# Shaping a minibinder for a bacterial nucleoid-associated protein

The target was a bacterial nucleoid-associated protein, or possibly one domain of it. The modelled binding site was mostly helical and drew on two stretches of the chain, one near each end.

Target sequence: MFDKFKQAQNLMKMRSQAMQLKKKLEAITHSEEKDGCKVVVNGAQEVIKLEIDGQERRDVVDLINKASKEIQKESAKKMMEEGGGLSGLLGGMGGM

The starting design was a helical minibinder of 74 residues: SPLDFKKYKEDFSFLVKFLIRLLEGKNVEKVLAAGLFYFNNVDDETAKDMDEAIDYYEKSGKSLEEMLKIVENA

In silico complex, binder last:
């Protein structure tokens, strides 16, 4: 049997548990307001509302959240490339 | 269809490369951390399809290199 497939399946189960925690954090919100601008974020660090001079900007909210997810995926790809294929000499691998 | 690689090509490509890195056995902790970081940013439907894809390919006997070619040519 391929032990590495079991490790991948265990990671996906851990992801499922982390997503359940994330859903609980999404119920926690915080708002900031200044000079006609109001923003609401949740405990999972997603933007859920943005108003500028009373105008809700769902378009900007969606772009911010999409960009945030995409950059996290790109960061994961870079960490995997460096972790799987590079020697211990790679000093440019910032913090995880 | 759990094998709609065209719709989820980027996510399935990452999954297959992740499995290849795990089988190589080098820097396993960093590979697992990258996997968790990536998969936490994949929606629930895609994550479910990935779980099913892992199980399907484990049972199919296809090599991960064959699977990577299939995903990247979708």
């Amino acid at each position: 049997m391929f032990d590495k497939f079991k490790q991948a399946q265990n990671l996906m189960k851990m992801r499922s548990q982390a997503m359940q925690l994330k859903k609980k954090l999404e119920a926690i919100t915080h708002s900031e307001e200044k000079d006609g601008c109001k923003v609401v974020v949740n405990g999972a660090q997603e933007v859920i509302k943005l108003e500028i001079d009373g105008q809700e900007r769902r378009d900007v909210v969606d772009l911010i959240n999409k960009a945030s997810k995409e950059i996290q995926k790109e960061s994961a790809k870079k960490m995997m490339e460096e972790g799987g294929g590079l020697s211990g000499l790679l000093g440019g691998m910032g913090g995880m | 269809s759990p094998l709609d690689f065209k719709k989820y090509k980027e996510d399935f490509s990452f999954l297959v490369k992740f499995l290849i890195r795990l089988l190589e056995g080098k820097n396993v902790e960093k590979v697992l951390a990258a996997g968790l970081f990536y998969f936490n940013n994949v929606d629930d439907e895609t994550a479910k399809d990935m779980d099913e894809a892992i199980d399907y390919y484990e049972k199919s006997g296809k090599s991960l290199e064959e699977m990577l070619k299939i995903v990247e040519n979708a």

All structures and outcomes here were computed rather than measured, with effects on binding predicted from modelled interfaces. Each variant was built on the running best and compared with it, and its replacements were carried forward only if it ranked higher.

## E10V

E10V, in the binder's first helix, ranked lower than the start. It exchanged a charged, helix-friendly glutamate for a branched, nonpolar valine. Neither design could be placed reliably on the target, so no contact could explain the drop.

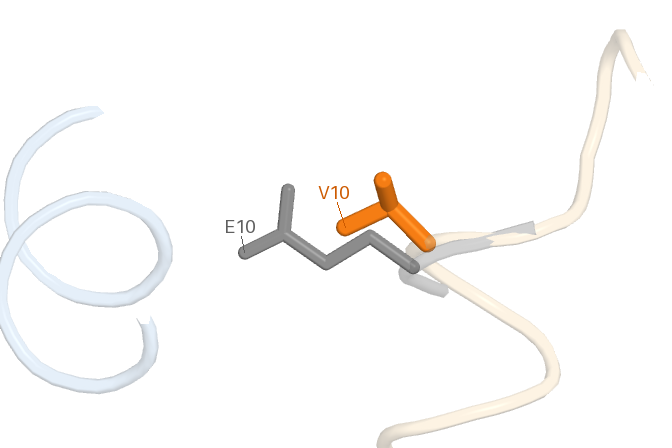
E10V, with the old binder laid onto the new pose, the old side chain gray and the new one orange; target residues, blue in close-ups, were too distant to draw. The close-ups each come from a single predicted structure, whose polar contacts are dashed; the description keeps to bonds found in a majority of the models.

## V42D

V42D also ranked below the start. The replacement put a negative charge where a binder loop had carried a small hydrophobic side chain. The binding pose was uncertain before and after, leaving the cause open.

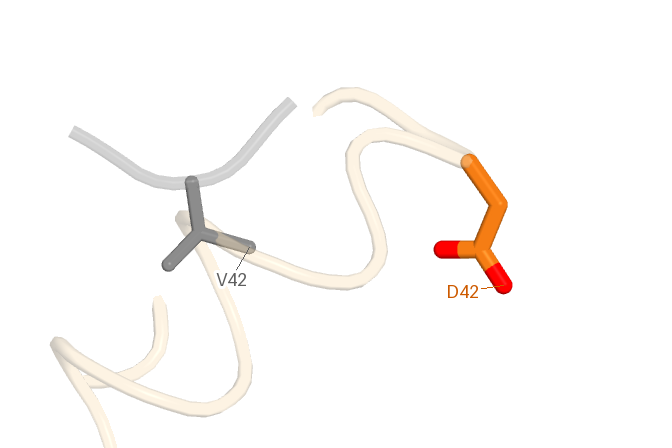
V42D, with the old binder laid onto the new pose and no target residue near enough to draw.

## L32A

With L32A, the ranking stayed about the same. Trimming this leucine in the binder's second helix removed hydrophobic bulk, but the binder still had no well-defined position on the target.

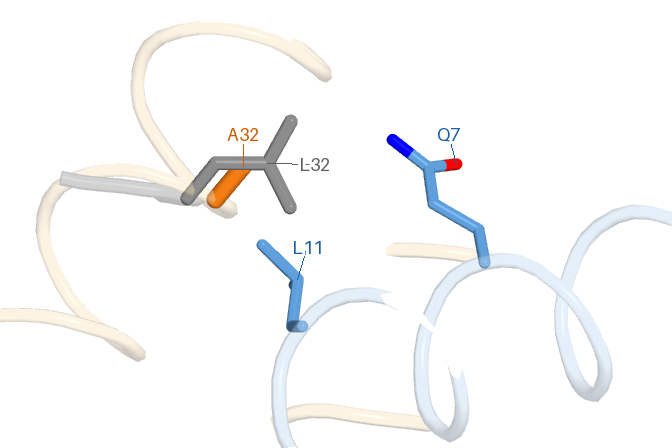
L32A beside target residues Q7 and L11.

## A34M+D55T

The pair A34M+D55T ranked about level with the start. It lengthened a side chain in the binder's second helix and removed a negative charge from the third. The pose remained unresolved, and neither replacement was kept.

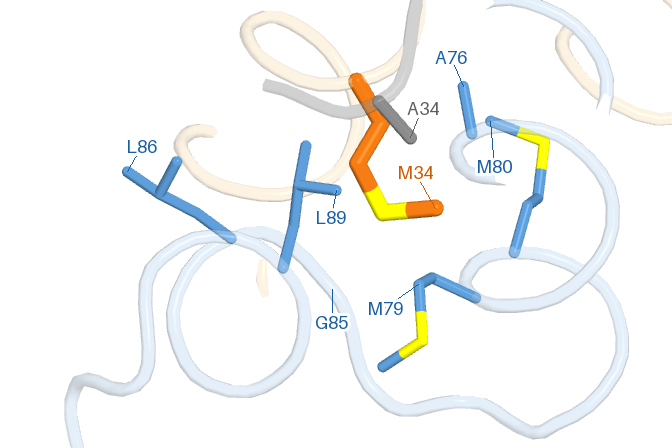
A34M among target residues A76, M79, M80, G85, L86 and L89.

## D44W

D44W was predicted to destabilize the complex. A small acidic residue in the binder's third helix became a bulky aromatic one, again without a trustworthy pose to interpret. The start remained the running best.

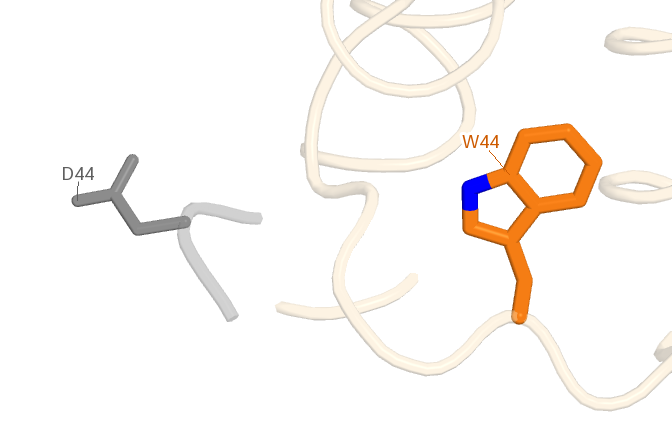
D44W, with the old binder overlaid on the new pose and no target residue within drawing distance.

## L23E

L23E ranked far higher and became the running best. With leucine at this position in its first helix, the binder had lacked a reliable pose. With glutamate it had one, in which E23 lay against target K4 and formed a salt bridge with it.

Lysine has a hydrocarbon stem and a positive tip. Leucine can complement only the stem, whereas glutamate can rest along it and also pair with the charge. That more specific match probably helped to define how the binder sat on the target.

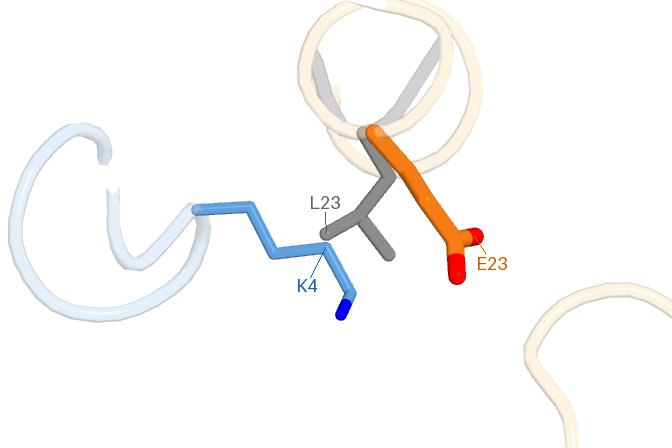
L23E next to target K4.

## F18M

F18M was predicted to stabilize the complex further and was carried forward with L23E. In the binder's first helix, the old phenylalanine and the new methionine touched the same target residues: A8, L11 and M80, a nonpolar patch spanning both stretches of the site.

The new contacts appeared elsewhere. Binder E10 gained a salt bridge to target K73, and binder L36 settled against target M14 and R15. A flexible methionine may have fitted the patch more easily than a rigid ring, letting other parts of the interface close up.

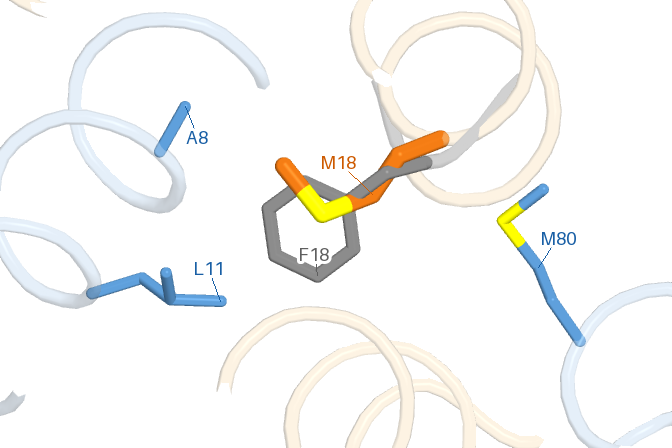
F18M with target residues A8, L11 and M80.

## V28S+E58W

V28S+E58W ranked far below the running best. In the binder's second helix, V28 had only grazed target Q7, and serine made no lasting contact. In the third helix, E58 had rested against target F5 and hydrogen-bonded to Q9, despite lying near the negative charge of target D3.

Tryptophan removed that repulsion and touched target F2 as well as F5, but it gave up the hydrogen bond. The polar contact may have mattered more than the added surface, although this variant could not separate the two replacements.

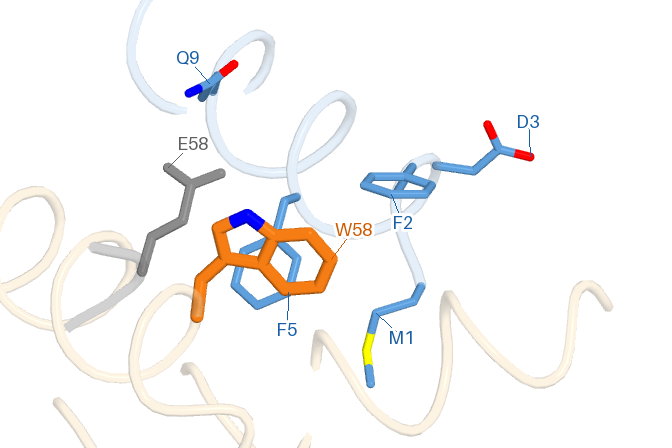
E58W with target residues M1, F2, D3, F5 and Q9.

## L19D

L19D was predicted to destabilize the complex severely. Leucine in the binder's first helix had nestled against target K4 and F5, and with aspartate the binder no longer had a dependable pose.

An acid near a lysine can look attractive, but this position also faced a phenylalanine ring. Aspartate offers little nonpolar surface and is costly to remove from water, which probably made it a poor substitute.

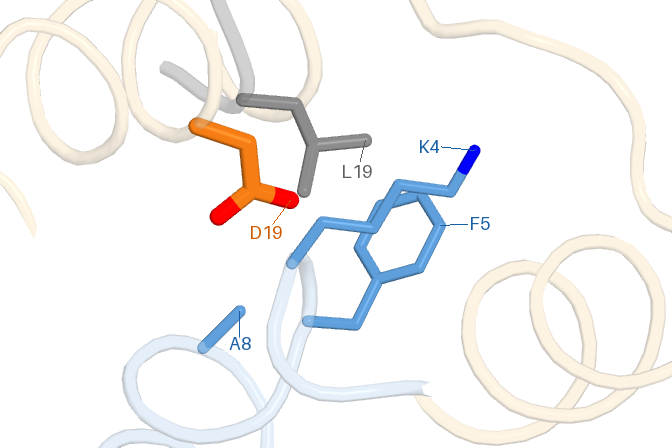
L19D near target residues K4, F5 and A8.

## L32A+F39L

L32A+F39L made no appreciable difference to the ranking and was not kept. Both replacements lay in the binder's second helix. Alanine at 32 held on to target L11 but no longer reached Q7. Leucine at 39 preserved phenylalanine's contact with target M12 and the backbone hydrogen bond to R15, while adding packing against L11 and R15.

Elsewhere, binder E58 lost its hydrogen bond to target Q9. Gains and losses may have cancelled, or each may simply have been small.

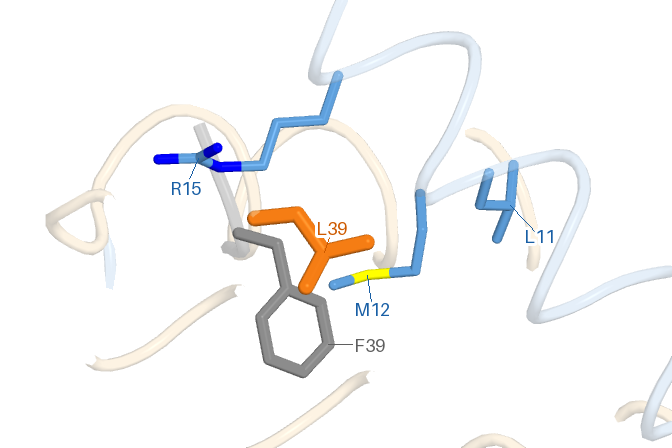
F39L with target residues L11, M12 and R15.

## L19Q+Y57W

The variant L19Q+Y57W ranked far lower. Glutamine at binder position 19 still touched target K4 and F5, and it added hydrogen bonds to the backbone of K4 and A8. Position 57, in the binder's third helix, only brushed target F5 as either tyrosine or tryptophan.

The surrounding contacts shifted. Binder L15 and V16 met target A8 and F5, respectively, and binder E58 hydrogen-bonded to the K4 backbone. However, binder L22 and E23 lost their packing against K4, and the salt bridge from binder E10 to target K73 disappeared. Together with L19D, this suggested that position 19 needed a nonpolar side chain, though Y57W could have contributed.

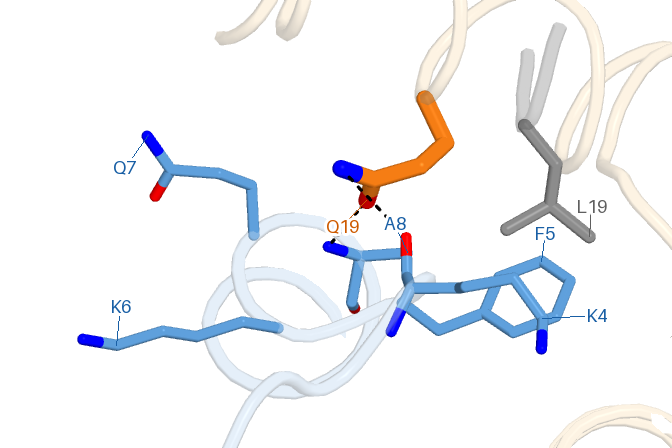
L19Q alongside target residues K4 through A8.

## F14W

A large predicted destabilization followed from F14W. In the binder's first helix, both rings lay against target A76, K77 and M80, but the tryptophan variant lost the salt bridge between binder E10 and target K73. The larger ring found no new partners and may have crowded a space that phenylalanine already filled.

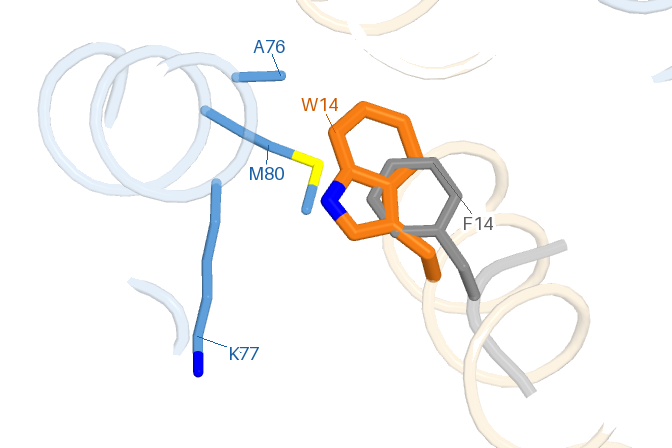
F14W against target residues A76, K77 and M80.

## K17M

K17M ranked about the same as the running best and was left behind. Lysine in the binder's first helix had made only glancing contact with target M80, whereas methionine packed against both M80 and L89. Meanwhile, binder loop residue N27 lost its hydrogen bond to the backbone of target G83, perhaps offsetting the extra hydrophobic contact.

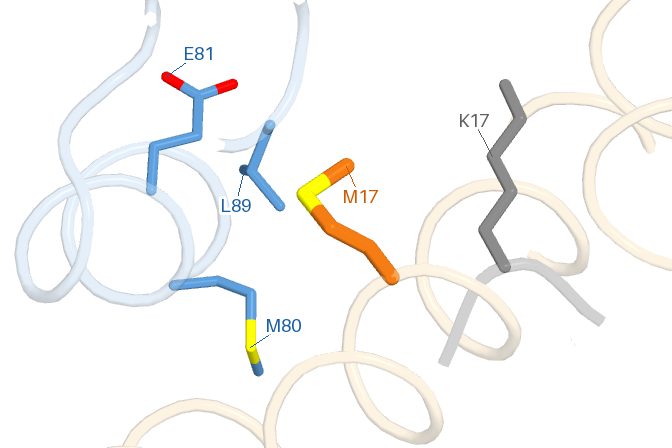
K17M with target residues M80, E81 and L89.

## E58F

On its own, E58F ranked far lower. Like tryptophan at this binder position, phenylalanine touched target F2 and F5 but could not reproduce glutamate's hydrogen bond to Q9. This time no second replacement shared the responsibility.

That bond was probably not the whole explanation, since L32A+F39L had lost it without falling in rank. Glutamate's charge may also have suited this lysine-rich stretch of the target, or the aromatic rings may have been too bulky.

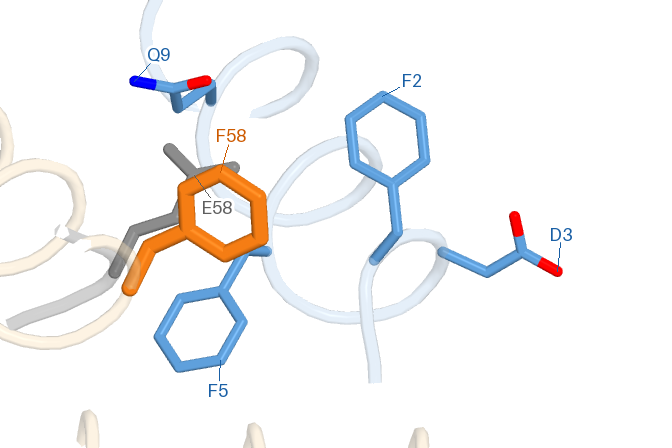
E58F near target residues F2, D3, F5 and Q9.

## M18L

M18L left the predicted stability essentially unchanged, so methionine stayed. Leucine at binder position 18 kept the contact with target M80 but not those with A8 and L11, and binder N27 lost its hydrogen bond to target G83. The contacts did not explain why these losses cost so little. Across the three residues tried here, a nonaromatic hydrophobic side chain seemed preferable to a ring.

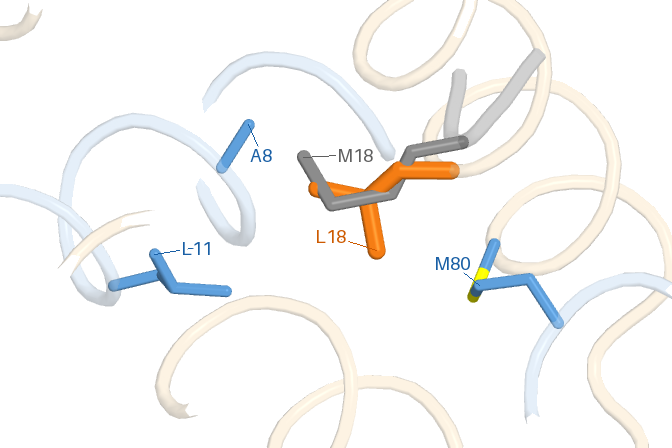
M18L beside target residues A8, L11 and M80.

## N40Y+Y57F

N40Y+Y57F ranked roughly level with the running best and was not carried forward. In the binder's second helix, asparagine had touched target M19, and tyrosine extended that reach to A18, K22 and M96. Binder position 57 still only skimmed target F5.

Binder K30 and F37 gained packing against target G83 and L89, respectively, and binder N41 hydrogen-bonded to target Q72. Against that, the links from binder E10 to target K73 and from binder N27 to target G83 were lost. A wider reach did not by itself raise the ranking.

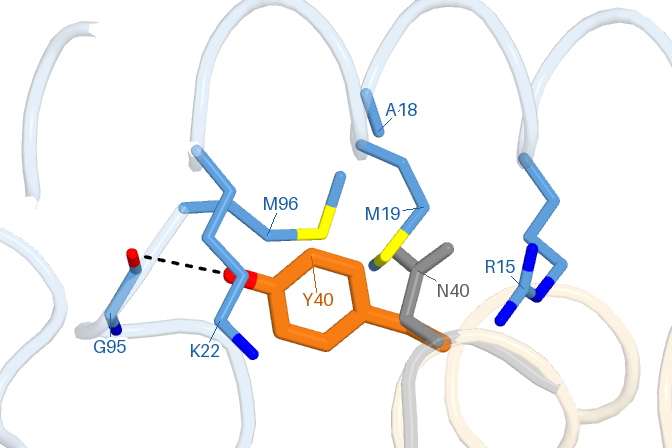
N40Y among target residues R15, A18, M19, K22, G95 and M96.

## F14Y

F14Y ranked lower than the running best. Tyrosine kept phenylalanine's contacts with target A76, K77 and M80, but binder M18 and A34 both lost their packing against M80. The added hydroxyl may have disturbed this largely nonpolar cluster. The penalty was smaller than with tryptophan, yet both results pointed to little room for a larger or more polar ring.

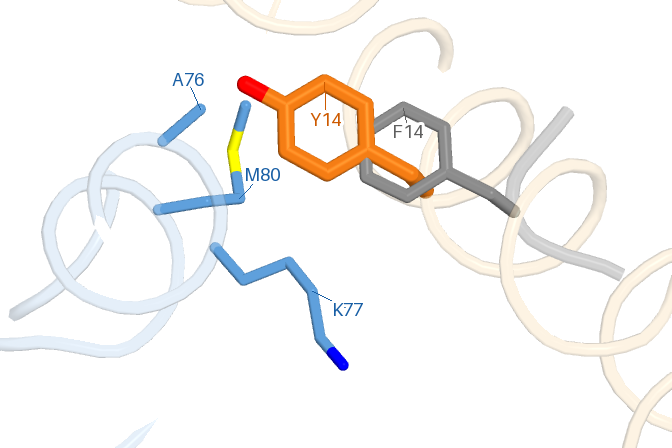
F14Y with target residues A76, K77 and M80.

## F37I+N40L

F37I+N40L was predicted to stabilize the complex and became the running best. Both replacements sat in the binder's second helix. Isoleucine at 37 covered the same target residues as phenylalanine, Q72, A76 and M79, with less bulk. Leucine at 40 kept asparagine's contact with target M19 and added one with R15.

Leucine plausibly suited the methionine and the hydrocarbon stem of the arginine better than a polar amide did, and isoleucine may have been a neater fit. Neither was tested alone, so the gain belonged to the pair.

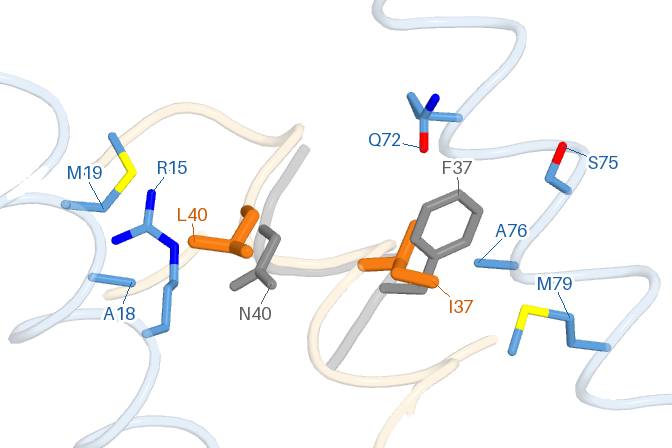
F37I+N40L with target residues R15, A18, M19, Q72, S75, A76 and M79.

## L32F

The ranking hardly moved with L32F, and leucine was retained. Either side chain at binder position 32 rested against target L11, and the variant added a contact between binder L40 and target A18. Alanine had also been tolerated in earlier backgrounds, so size appeared to matter little here.

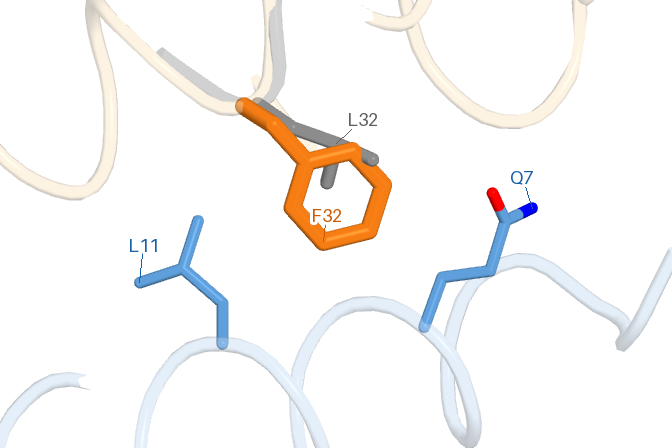
L32F beside target residues Q7 and L11.

## The design with F18M+L23E+F37I+N40L

The best design overall carried F18M+L23E+F37I+N40L. It ranked far higher than the start, and its interface was predicted with confidence.

Final sequence: SPLDFKKYKEDFSFLVKMLIRLEEGKNVEKVLAAGLIYFLNVDDETAKDMDEAIDYYEKSGKSLEEMLKIVENA

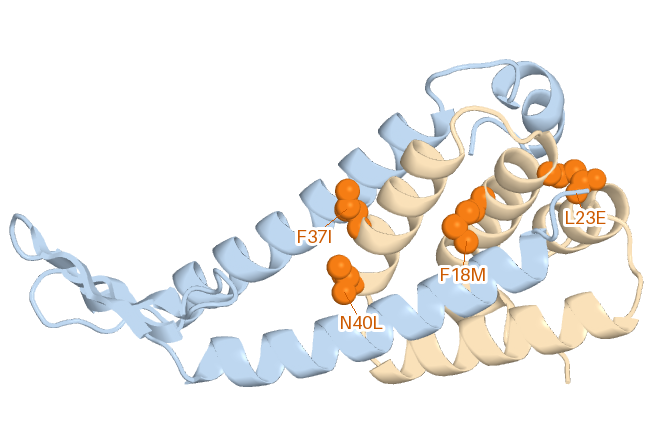
The whole final complex, with the target pale blue, the binder pale orange and the side chains that differ from the start as orange spheres.

## What this target wants from a binder

The predictions favored a hydrophobic center built from side chains of suitable size. On the binder's first helix, that meant phenylalanine at 14 against target A76, K77 and M80, methionine or leucine at 18 against M80, and leucine at 19 against K4 and F5. On the second helix, they favored isoleucine at 37 together with leucine at 40, the former facing target Q72, A76 and M79 and the latter R15 and M19.

Around that center, the predictions favored acidic binder residues facing the target's basic ones. The clearest case was E23, paired with target K4. In the final model, binder E10 also formed a salt bridge with target K77, binder D44 with target R15, and binder E58 with target K6 while hydrogen-bonding to Q9. Every nonpolar replacement tried at 10, 44 or 58 ranked lower, although those at 10 and 44 came before the pose was defined.

The changes to avoid, by these predictions, were removing those acids, enlarging the ring at binder position 14, making 19 charged or probably even polar, and putting aspartate at 42, where valine lay against target K73 in the final model. Extra hydrophobic surface at binder positions 17 and 32 was tolerated but brought no predicted gain.